# A minibinder on the helices and strand of a bacterial NTF2 family protein

The surface this binder covers has two parts. One is helical and mixes small alanines with acidic and aromatic side chains. The other is a neighboring strand and the loop leading into it, where both side chains and backbone are within reach. They belong to the target, a bacterial nuclear transport factor 2 (NTF2) family protein.

Target sequence: MALKEVDDQTADPKSAAIADLMQRYFDAIYDGDVAALREIFHPENRLAGMRGDEERYSSLQQFLDRVERRPNQDAYDYKLLSIDRSGRAGVAKISYRYHGVDFVDYMAVLELDGIWRIVAKSFDGYYVDEND

The binder is a 64-residue minibinder that meets this surface mostly through its second helix.

Starting design: SLRERYEELYEENKEKKEIAEALIAKLREEKASSPEDQELFQQLLITRPNATGNMKALKQLIDQ

The predicted pose of the binder on its target:
């Protein structure tokens, strides 16, 4: 059995894969593409965070149901802010506006069998009112 | 005109995206490993999706 070194090799293909995963997320959520989202997220994914002063928790399926119900009329406004990776685990930080709320998400990602997926999302969201 | 300004910004972001893609490919091919190369690579990974997003937002404004 060959033991592999830490994969901190240059021009990091694993971090590139995480950036590609985030691009696929942005496009899927913008398009309301539930099938793509199901591939991007791990089935055991949980979402947890704040919307204004309210705690919000949901399963992946609850999230996908919301995506399917709501009209997708938002302007495209998604940004990748950072990627922090060690081996097969990482966190991507993103920001966007979604249905009148400004969100920052921390997307926990994991590589399983060569496939990167989002395994947890934590978020903080602020309502966009007269101030914007 | 405002439409012409949006078109200019669209082309600027397209160029940023293309440059980032080319530099990512070059750094990967050369297996560049210095701390400076790693920092540049990280910046390029951020730049590419953000330029793509700007192009999509600008396209919506242009098509209005």
């Amino acid at each position: 059995m060959a033991l592999k070194e830490v994969d901190d090799q240059t021009a990091d293909p694993k971090s590139a894969a995480i950036a590609d995963l985030m691009q696929r997320y942005f496009d899927a959520i913008y398009d309301g593409d539930v099938a793509a989202l199901r591939e991007i997220f791990h089935p055991e994914n949980r979402l947890a965070g704040m919307r204004g002063d309210e705690e919000r928790y949901s399963s992946l399926q609850q999230f996908l149901d919301r995506v399917e119900r709501r009209p997708n009329q938002d302007a495209y406004d998604y940004k990748l802010l950072s990627i922090d990776r060690s081996g097969r685990a990482g966190v991507a930080k993103i920001s966007y506006r979604y249905h009148g709320v400004d969100f920052v998400d921390y997307m926990a990602v994991l590589e399983l069998d060569g496939i990167w997926r989002i395994v947890a999302k934590s978020f903080d969201g602020y309502y966009v009112d007269e101030n914007d | 005109s405002l439409r012409e300004r949006y078109e200019e910004l669209y082309e600027e972001n397209k160029e940023k995206k293309e440059i980032a893609e080319a530099l990512i490919a070059k750094l990967r091919e050369e297996k560049a490993s210095s701390p400076e190369d790693q920092e540049l690579f990280q910046q390029l990974l951020i730049t590419r999706p953000n330029a793509t997003g700007n192009m999509k937002a600008l396209k919506q404004l242009i098509d209005q």

All structures and binding outcomes here are computed rather than measured, so they may be mistaken. Each variant is made from the best binder so far, the working design, and compared with it. Mutations always refer to the binder.

## The target's helical face and nearby loop

Problem: Is predicted binding lower or higher after p.Leu45Met?

Solution: Lower. Leu45, in the binder's second helix, rests against target Ser15, Ala16 and Ala19. With methionine, the binder cannot be placed reliably. The longer, more flexible side chain may suit this patch of small residues less well.

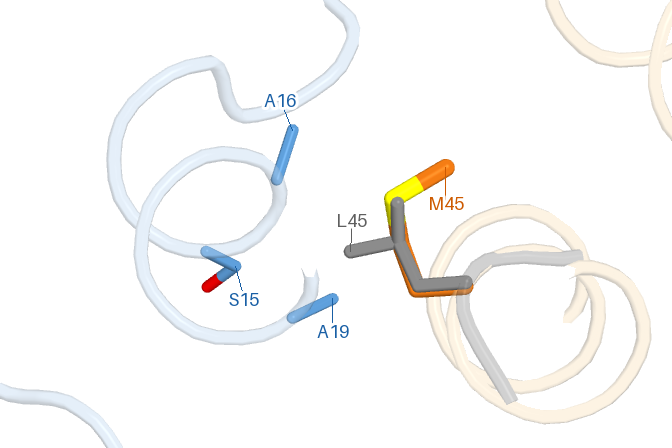
The p.Leu45Met mutation, with the old side chain in gray, the new one in orange, and target Ser15, Ala16 and Ala19 in blue. In every panel, a dashed line is a polar contact in that particular model; a bond that most other predictions lack is treated as absent in the text.

Problem: Does the p.Ala57Gly variant lose or gain predicted affinity relative to the working design?

Solution: Neither, so alanine stays. Both residues only graze target Tyr76. Elsewhere, binder Ile46 picks up target Leu81, while binder Ala32 loses its backbone hydrogen bond with target Ala11.

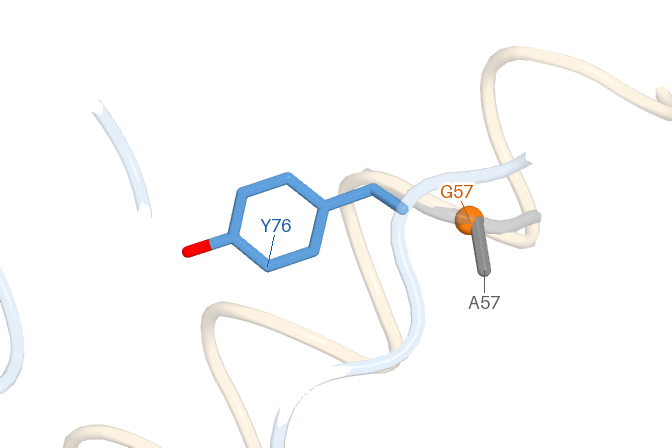
The p.Ala57Gly mutation beside target Tyr76.

Problem: In modelled binding, is p.Thr52Arg an improvement or a regression?

Solution: A large improvement, and Arg52 joins the working design. Like threonine, arginine lies against target Gln23, but its long, positively charged side chain also forms a salt bridge with target Asp27. Binder Lys56 gives up its own bridge to that aspartate, which suggests that position 52 is better placed to serve it.

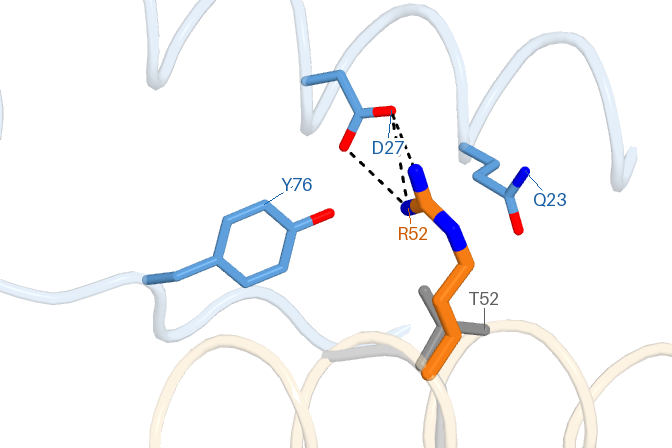
The p.Thr52Arg mutation with target Gln23, Asp27 and Tyr76.

Problem: Is p.Pro49Val predicted to give the target a stronger partner?

Solution: Yes, a stronger one, and Val49 is carried forward. Proline meets only target Leu80, on the strand. Valine keeps that contact and adds target Ala19, Gln23 and Phe26, spanning both parts of the site. Removing a proline, which lacks a backbone NH, may also steady the binder's second helix.

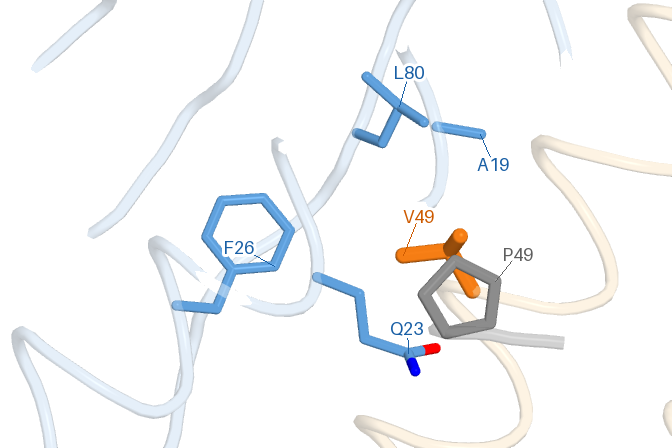
The p.Pro49Val mutation among target Ala19, Gln23, Phe26 and Leu80.

## Along the binder's two helices

Problem: What happens to binding when the binder carries p.Leu27Gln + p.Gln42Val?

Solution: It is predicted to improve, and both mutations are kept. In the binder's first helix, Leu27 brushes target Ala11, whereas glutamine makes no lasting contact. In the second, Gln42 leans on target Ile83, whereas valine only skims it and target Ser15. These lighter contacts do not explain the gain, and neither mutation can be credited alone.

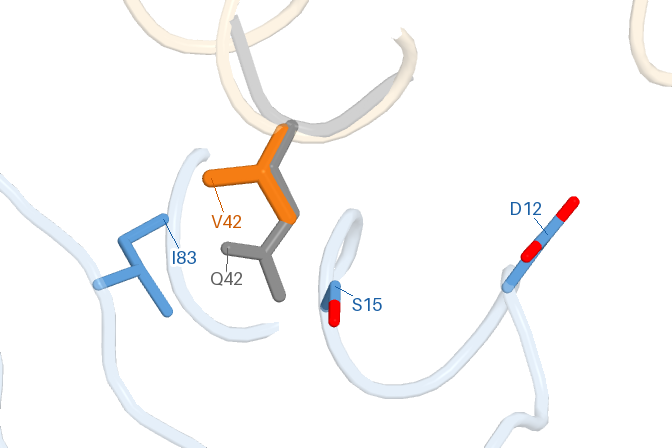
The p.Gln42Val mutation with target Asp12, Ser15 and Ile83.

Problem: Is computed binding lower or higher after p.Arg52Leu?

Solution: Lower. Leucine still touches target Gln23 but has no charge to pair with target Asp27, a likely reason for the drop. Binder Arg48 also loses its salt bridge with target Asp20, and binder Val49 parts from Gln23.

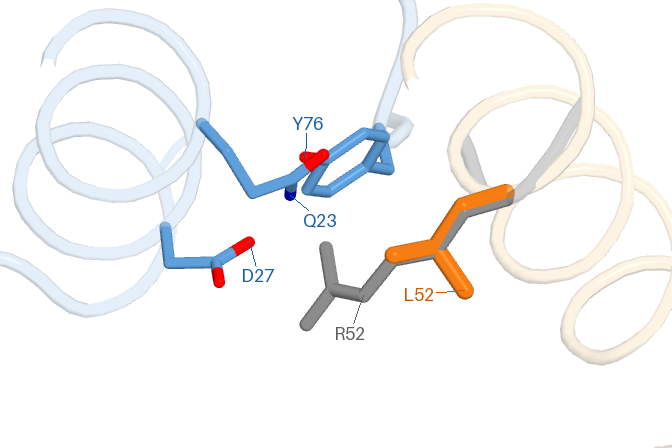
The p.Arg52Leu mutation with target Gln23, Asp27 and Tyr76.

Problem: Does the p.Gln38Lys variant lose or gain affinity?

Solution: Neither is predicted, and glutamine stays. This second-helix position trades a hydrogen bond to the backbone of target Thr10 for one to the backbone of target Gln9, apparently an even exchange.

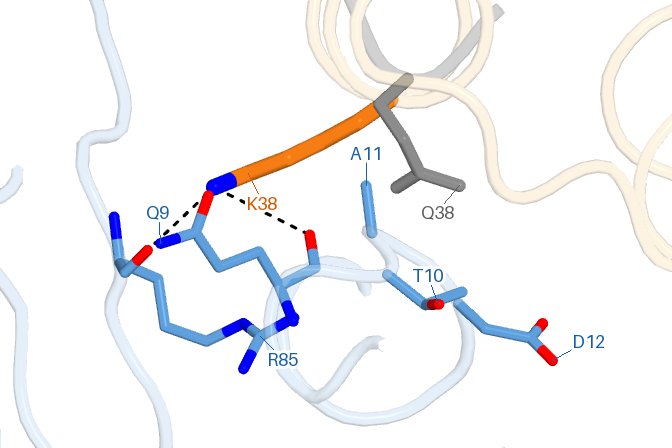
The p.Gln38Lys mutation near target Gln9, Thr10, Ala11, Asp12 and Arg85.

Problem: For predicted binding, is p.Arg28Phe an improvement or a regression?

Solution: Neither; it performs on par and is not kept. Arg28, in the binder's first helix, makes glancing contact with target Ala16. Phenylalanine settles against target Ala11 and Pro13, but this nonpolar contact brings no evident benefit.

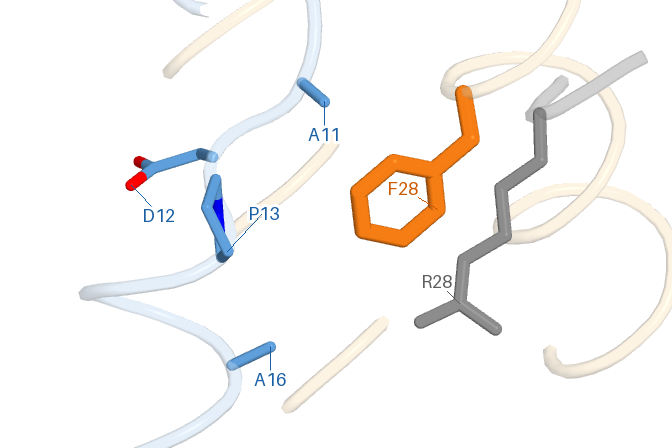
The p.Arg28Phe mutation with target Ala11, Asp12, Pro13 and Ala16.

Problem: Does p.Val42Tyr give the target a stronger partner than the working design?

Solution: No, the prediction is a weaker one. Where valine skims target Ser15 and Ile83, tyrosine presses against both, reaches target Asp84 and hydrogen-bonds to the backbone of target Arg85. The binder shifts, making new contacts through its Leu45, Lys56 and Ala57. The bulky ring may win all this at the price of a poorer overall fit.

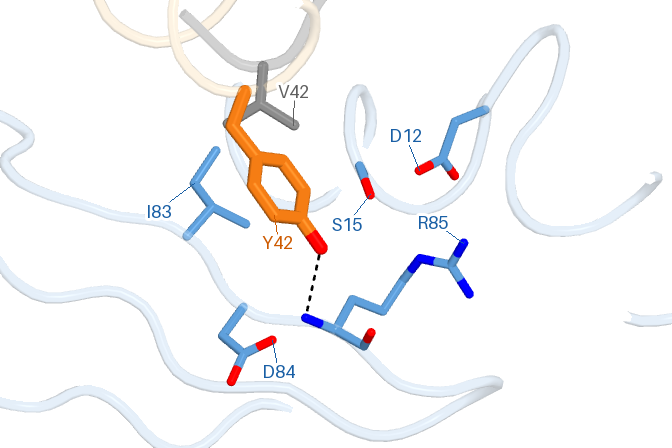
The p.Val42Tyr mutation with target Ser15, Ile83, Asp84 and Arg85.

Problem: What happens to binding when the binder carries p.Gly53Val?

Solution: It is expected to deteriorate. Glycine hardly reaches target Tyr76, while valine contacts target Phe26 and Tyr78, and binder Lys56 gains target Tyr30. However, binder Arg48 and Arg52 lose their salt bridges, and binder Asn54 loses its hydrogen bond to target Lys79. Added bulk here plausibly holds those polar partners apart.

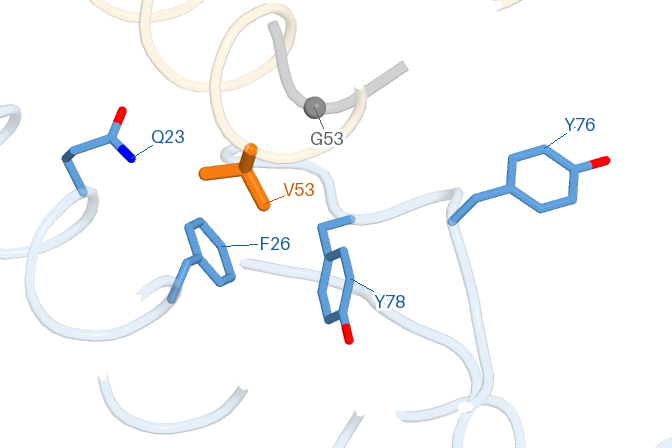
The p.Gly53Val mutation among target Gln23, Phe26, Tyr76 and Tyr78.

Problem: Is modelled binding lower or higher after p.Glu15Lys + p.Leu45Phe?

Solution: Lower. Binder position 15, in the first helix, has no stable target contact with either residue. Phe45 keeps leucine's contacts with target Ser15 and Ala16 but misses Ala19. Binder Phe41 also leaves target Asp12, while binder Ala57 gains target Tyr76. A poorly fitting ring is a plausible cause, though the charge reversal cannot be ruled out.

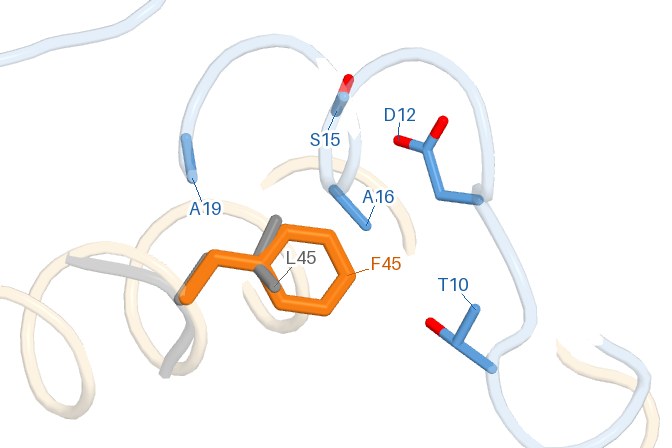
The p.Leu45Phe mutation with target Asp12, Ser15, Ala16 and Ala19.

Problem: Does the p.Arg52Asp variant lose or gain predicted affinity?

Solution: It loses a great deal. The salt bridge with target Asp27 disappears, and the short aspartate scarcely reaches target Gln23. It also brings a negative charge near Asp27, and repulsion could explain why it fares worse than leucine.

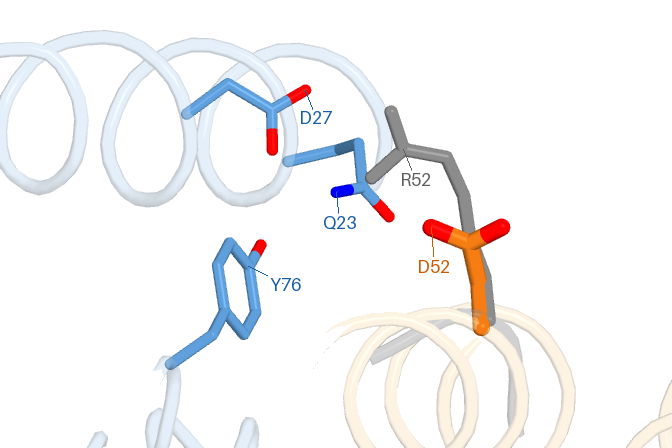
The p.Arg52Asp mutation with target Gln23, Asp27 and Tyr76.

## The target's strand and the helix beside it

Problem: In computed binding, is p.Ile46Ser an improvement or a regression?

Solution: A large regression. From the binder's second helix, isoleucine covers target Leu80 and Ser82, while serine reaches only Leu80. Binder Val42 gains target Ile83, but binder Val49 loses target Ala19. A small polar side chain probably buries too little of the strand.

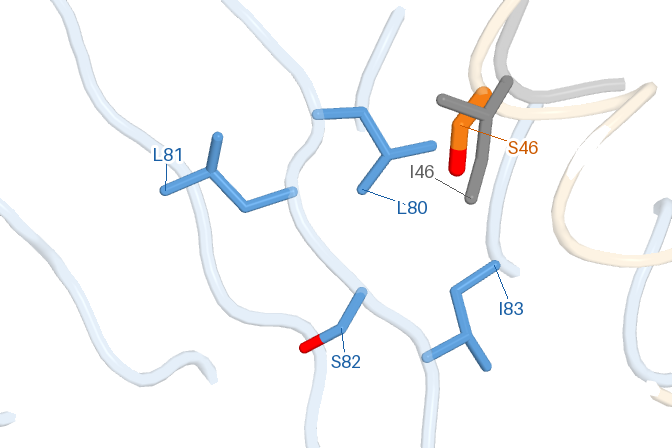
The p.Ile46Ser mutation with target Leu80, Leu81, Ser82 and Ile83.

Problem: Is p.Asn50Val expected to give the target a stronger partner?

Solution: No, a far weaker one. Binder Asn50 sits against target Lys79 and Leu80 and hydrogen-bonds to the Leu80 backbone. With valine, no dependable binding arrangement emerges. Its side chain cannot form that bond, which may be what anchors the binder to the strand.

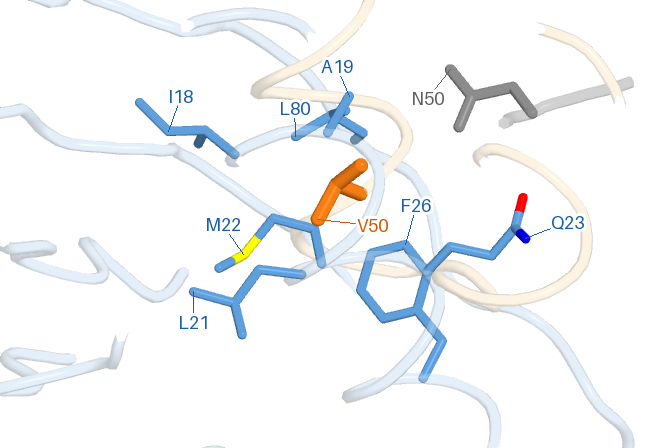
The p.Asn50Val variant laid onto the working design's pose, with target Ala19, Met22, Gln23, Phe26 and Leu80 among the residues drawn.

Problem: What happens to binding with p.Asn54Arg?

Solution: It is predicted to stay level, so asparagine remains. Binder Asn54 hydrogen-bonds to target Lys79, while arginine finds no steady partner. This particular bond therefore seems dispensable.

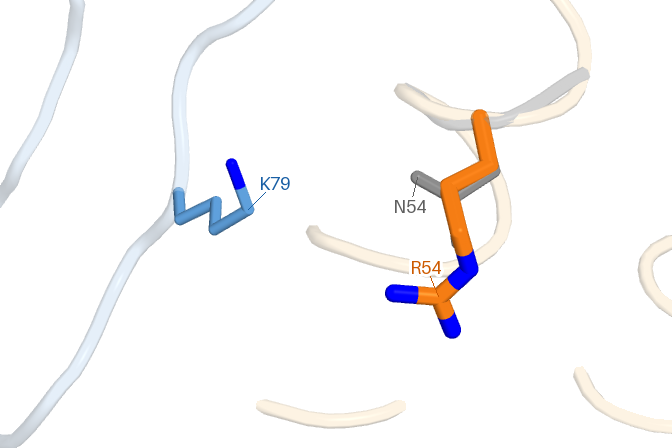
The p.Asn54Arg mutation beside target Lys79.

Problem: Is predicted binding lower or higher after p.Asn50Tyr?

Solution: Much lower. Asparagine's hold on target Lys79 and Leu80 again gives way to an uncertain placement of the binder. Tyrosine can form hydrogen bonds, but its hydroxyl sits at the far end of a large ring. Together with valine, it suggests that the target backbone here needs a short polar partner.

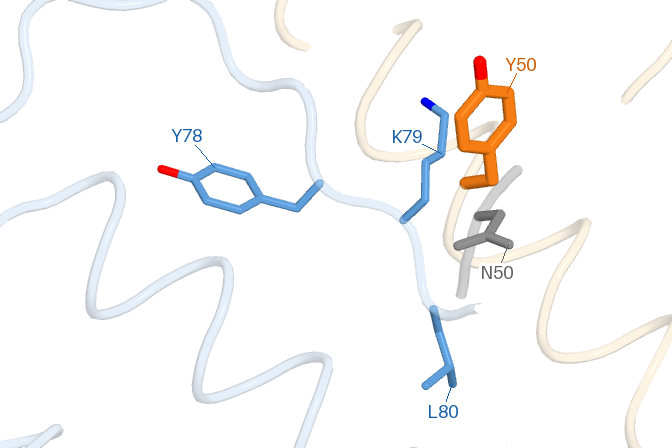
The p.Asn50Tyr variant laid onto the working design's pose, with target Tyr78, Lys79 and Leu80.

Problem: Does the p.Phe41His variant lose or gain modelled affinity?

Solution: Neither, and phenylalanine stays. Both rings lie against target Asp12, so this second-helix position seems to tolerate a more polar one. Binder Leu45 loses touch with target Ala19 at no apparent cost.

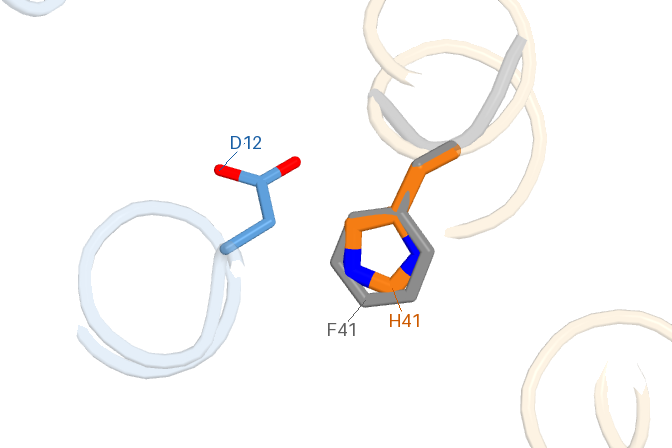
The p.Phe41His mutation beside target Asp12.

Problem: For predicted binding, is p.Arg52Thr an improvement or a regression?

Solution: A large regression. Arginine engages target Gln23 and Asp27, whereas threonine leaves the binder without a reliable position. The missing salt bridge probably contributes, but leucine lacks it too and suffers less, perhaps because leucine favors a helix more. The starting design did dock with Thr52, so the surrounding sequence appears to matter.

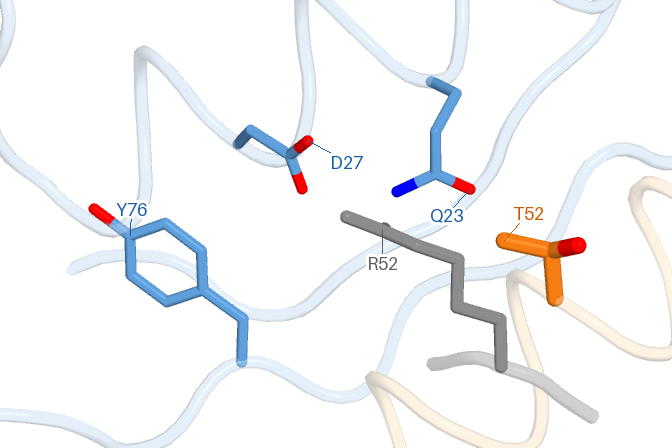
The p.Arg52Thr mutation with target Gln23, Asp27 and Tyr76.

Problem: Does p.Ile46Met give the target a stronger partner?

Solution: No, a much weaker one is predicted. Methionine keeps isoleucine's contacts with target Leu80 and Ser82 and adds Leu81, but the binder moves. Its Val42 and Gln60 gain contact with target Ile83 and Tyr76, respectively. Meanwhile its Val49 leaves target Ala19, its Asn50 no longer nestles against Leu80, and its Gln60 loses a hydrogen bond to target Tyr30. Taken with serine, this suggests that position 46 needs isoleucine's shape as well as its nonpolar character.

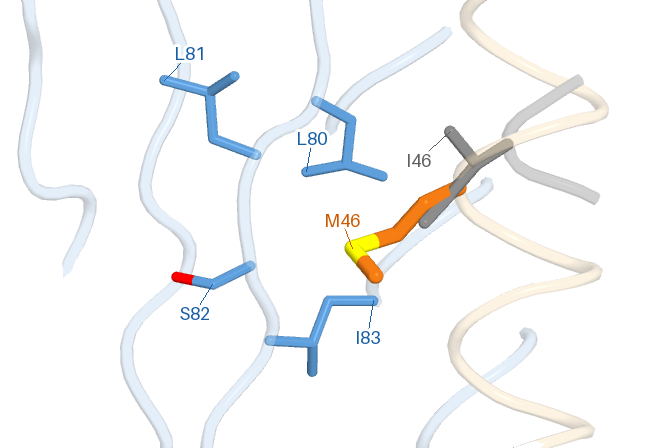
The p.Ile46Met mutation with target Leu80, Leu81, Ser82 and Ile83.

## The whole interface

The best design carries p.Leu27Gln + p.Gln42Val + p.Pro49Val + p.Thr52Arg. It is predicted to bind far better than the starting design, and its interface is modelled with confidence.

Final design: SLRERYEELYEENKEKKEIAEALIAKQREEKASSPEDQELFVQLLITRVNARGNMKALKQLIDQ

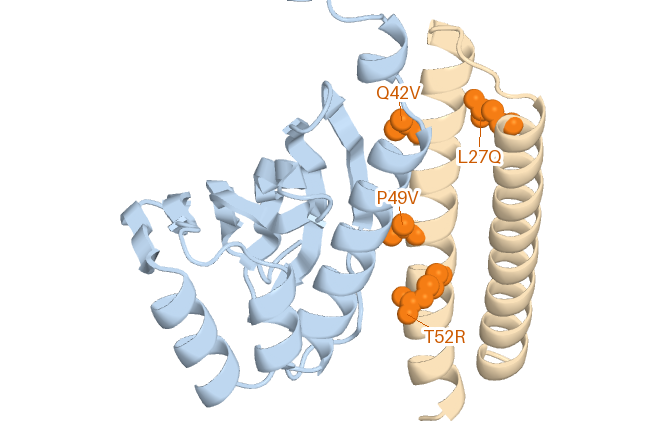
The final complex, with the target in pale blue, the binder in pale orange, and side chains that differ from the start as orange spheres.

The predictions favor a binder that lays one helix across both parts of the target surface. Compact, branched, nonpolar side chains form its core: Leu45 on target Ser15, Ala16 and Ala19, Ile46 on target Leu80 and Ser82, and Val49 between the target's helix and strand. Beside them, the favored polar residues are a short Asn50, bonding to the backbone of target Leu80, and a long, positive Arg52, pairing with target Asp27.

Binder Arg48, Lys56 and Gln60 also contact the target, though no variant tests them directly. Binder positions 28, 38, 41, 54 and 57 each tolerate the one replacement tried, and Gln27 and Val42 are supported as an improvement only as a pair.

On the binder, the predictions argue against uncharged or acidic replacements at 52, valine or tyrosine at 50, serine at 46, and methionine at 45 or 46. They also favor keeping 42 small and 53 as glycine, since the larger residues tried there touch more of the target yet lower predicted binding.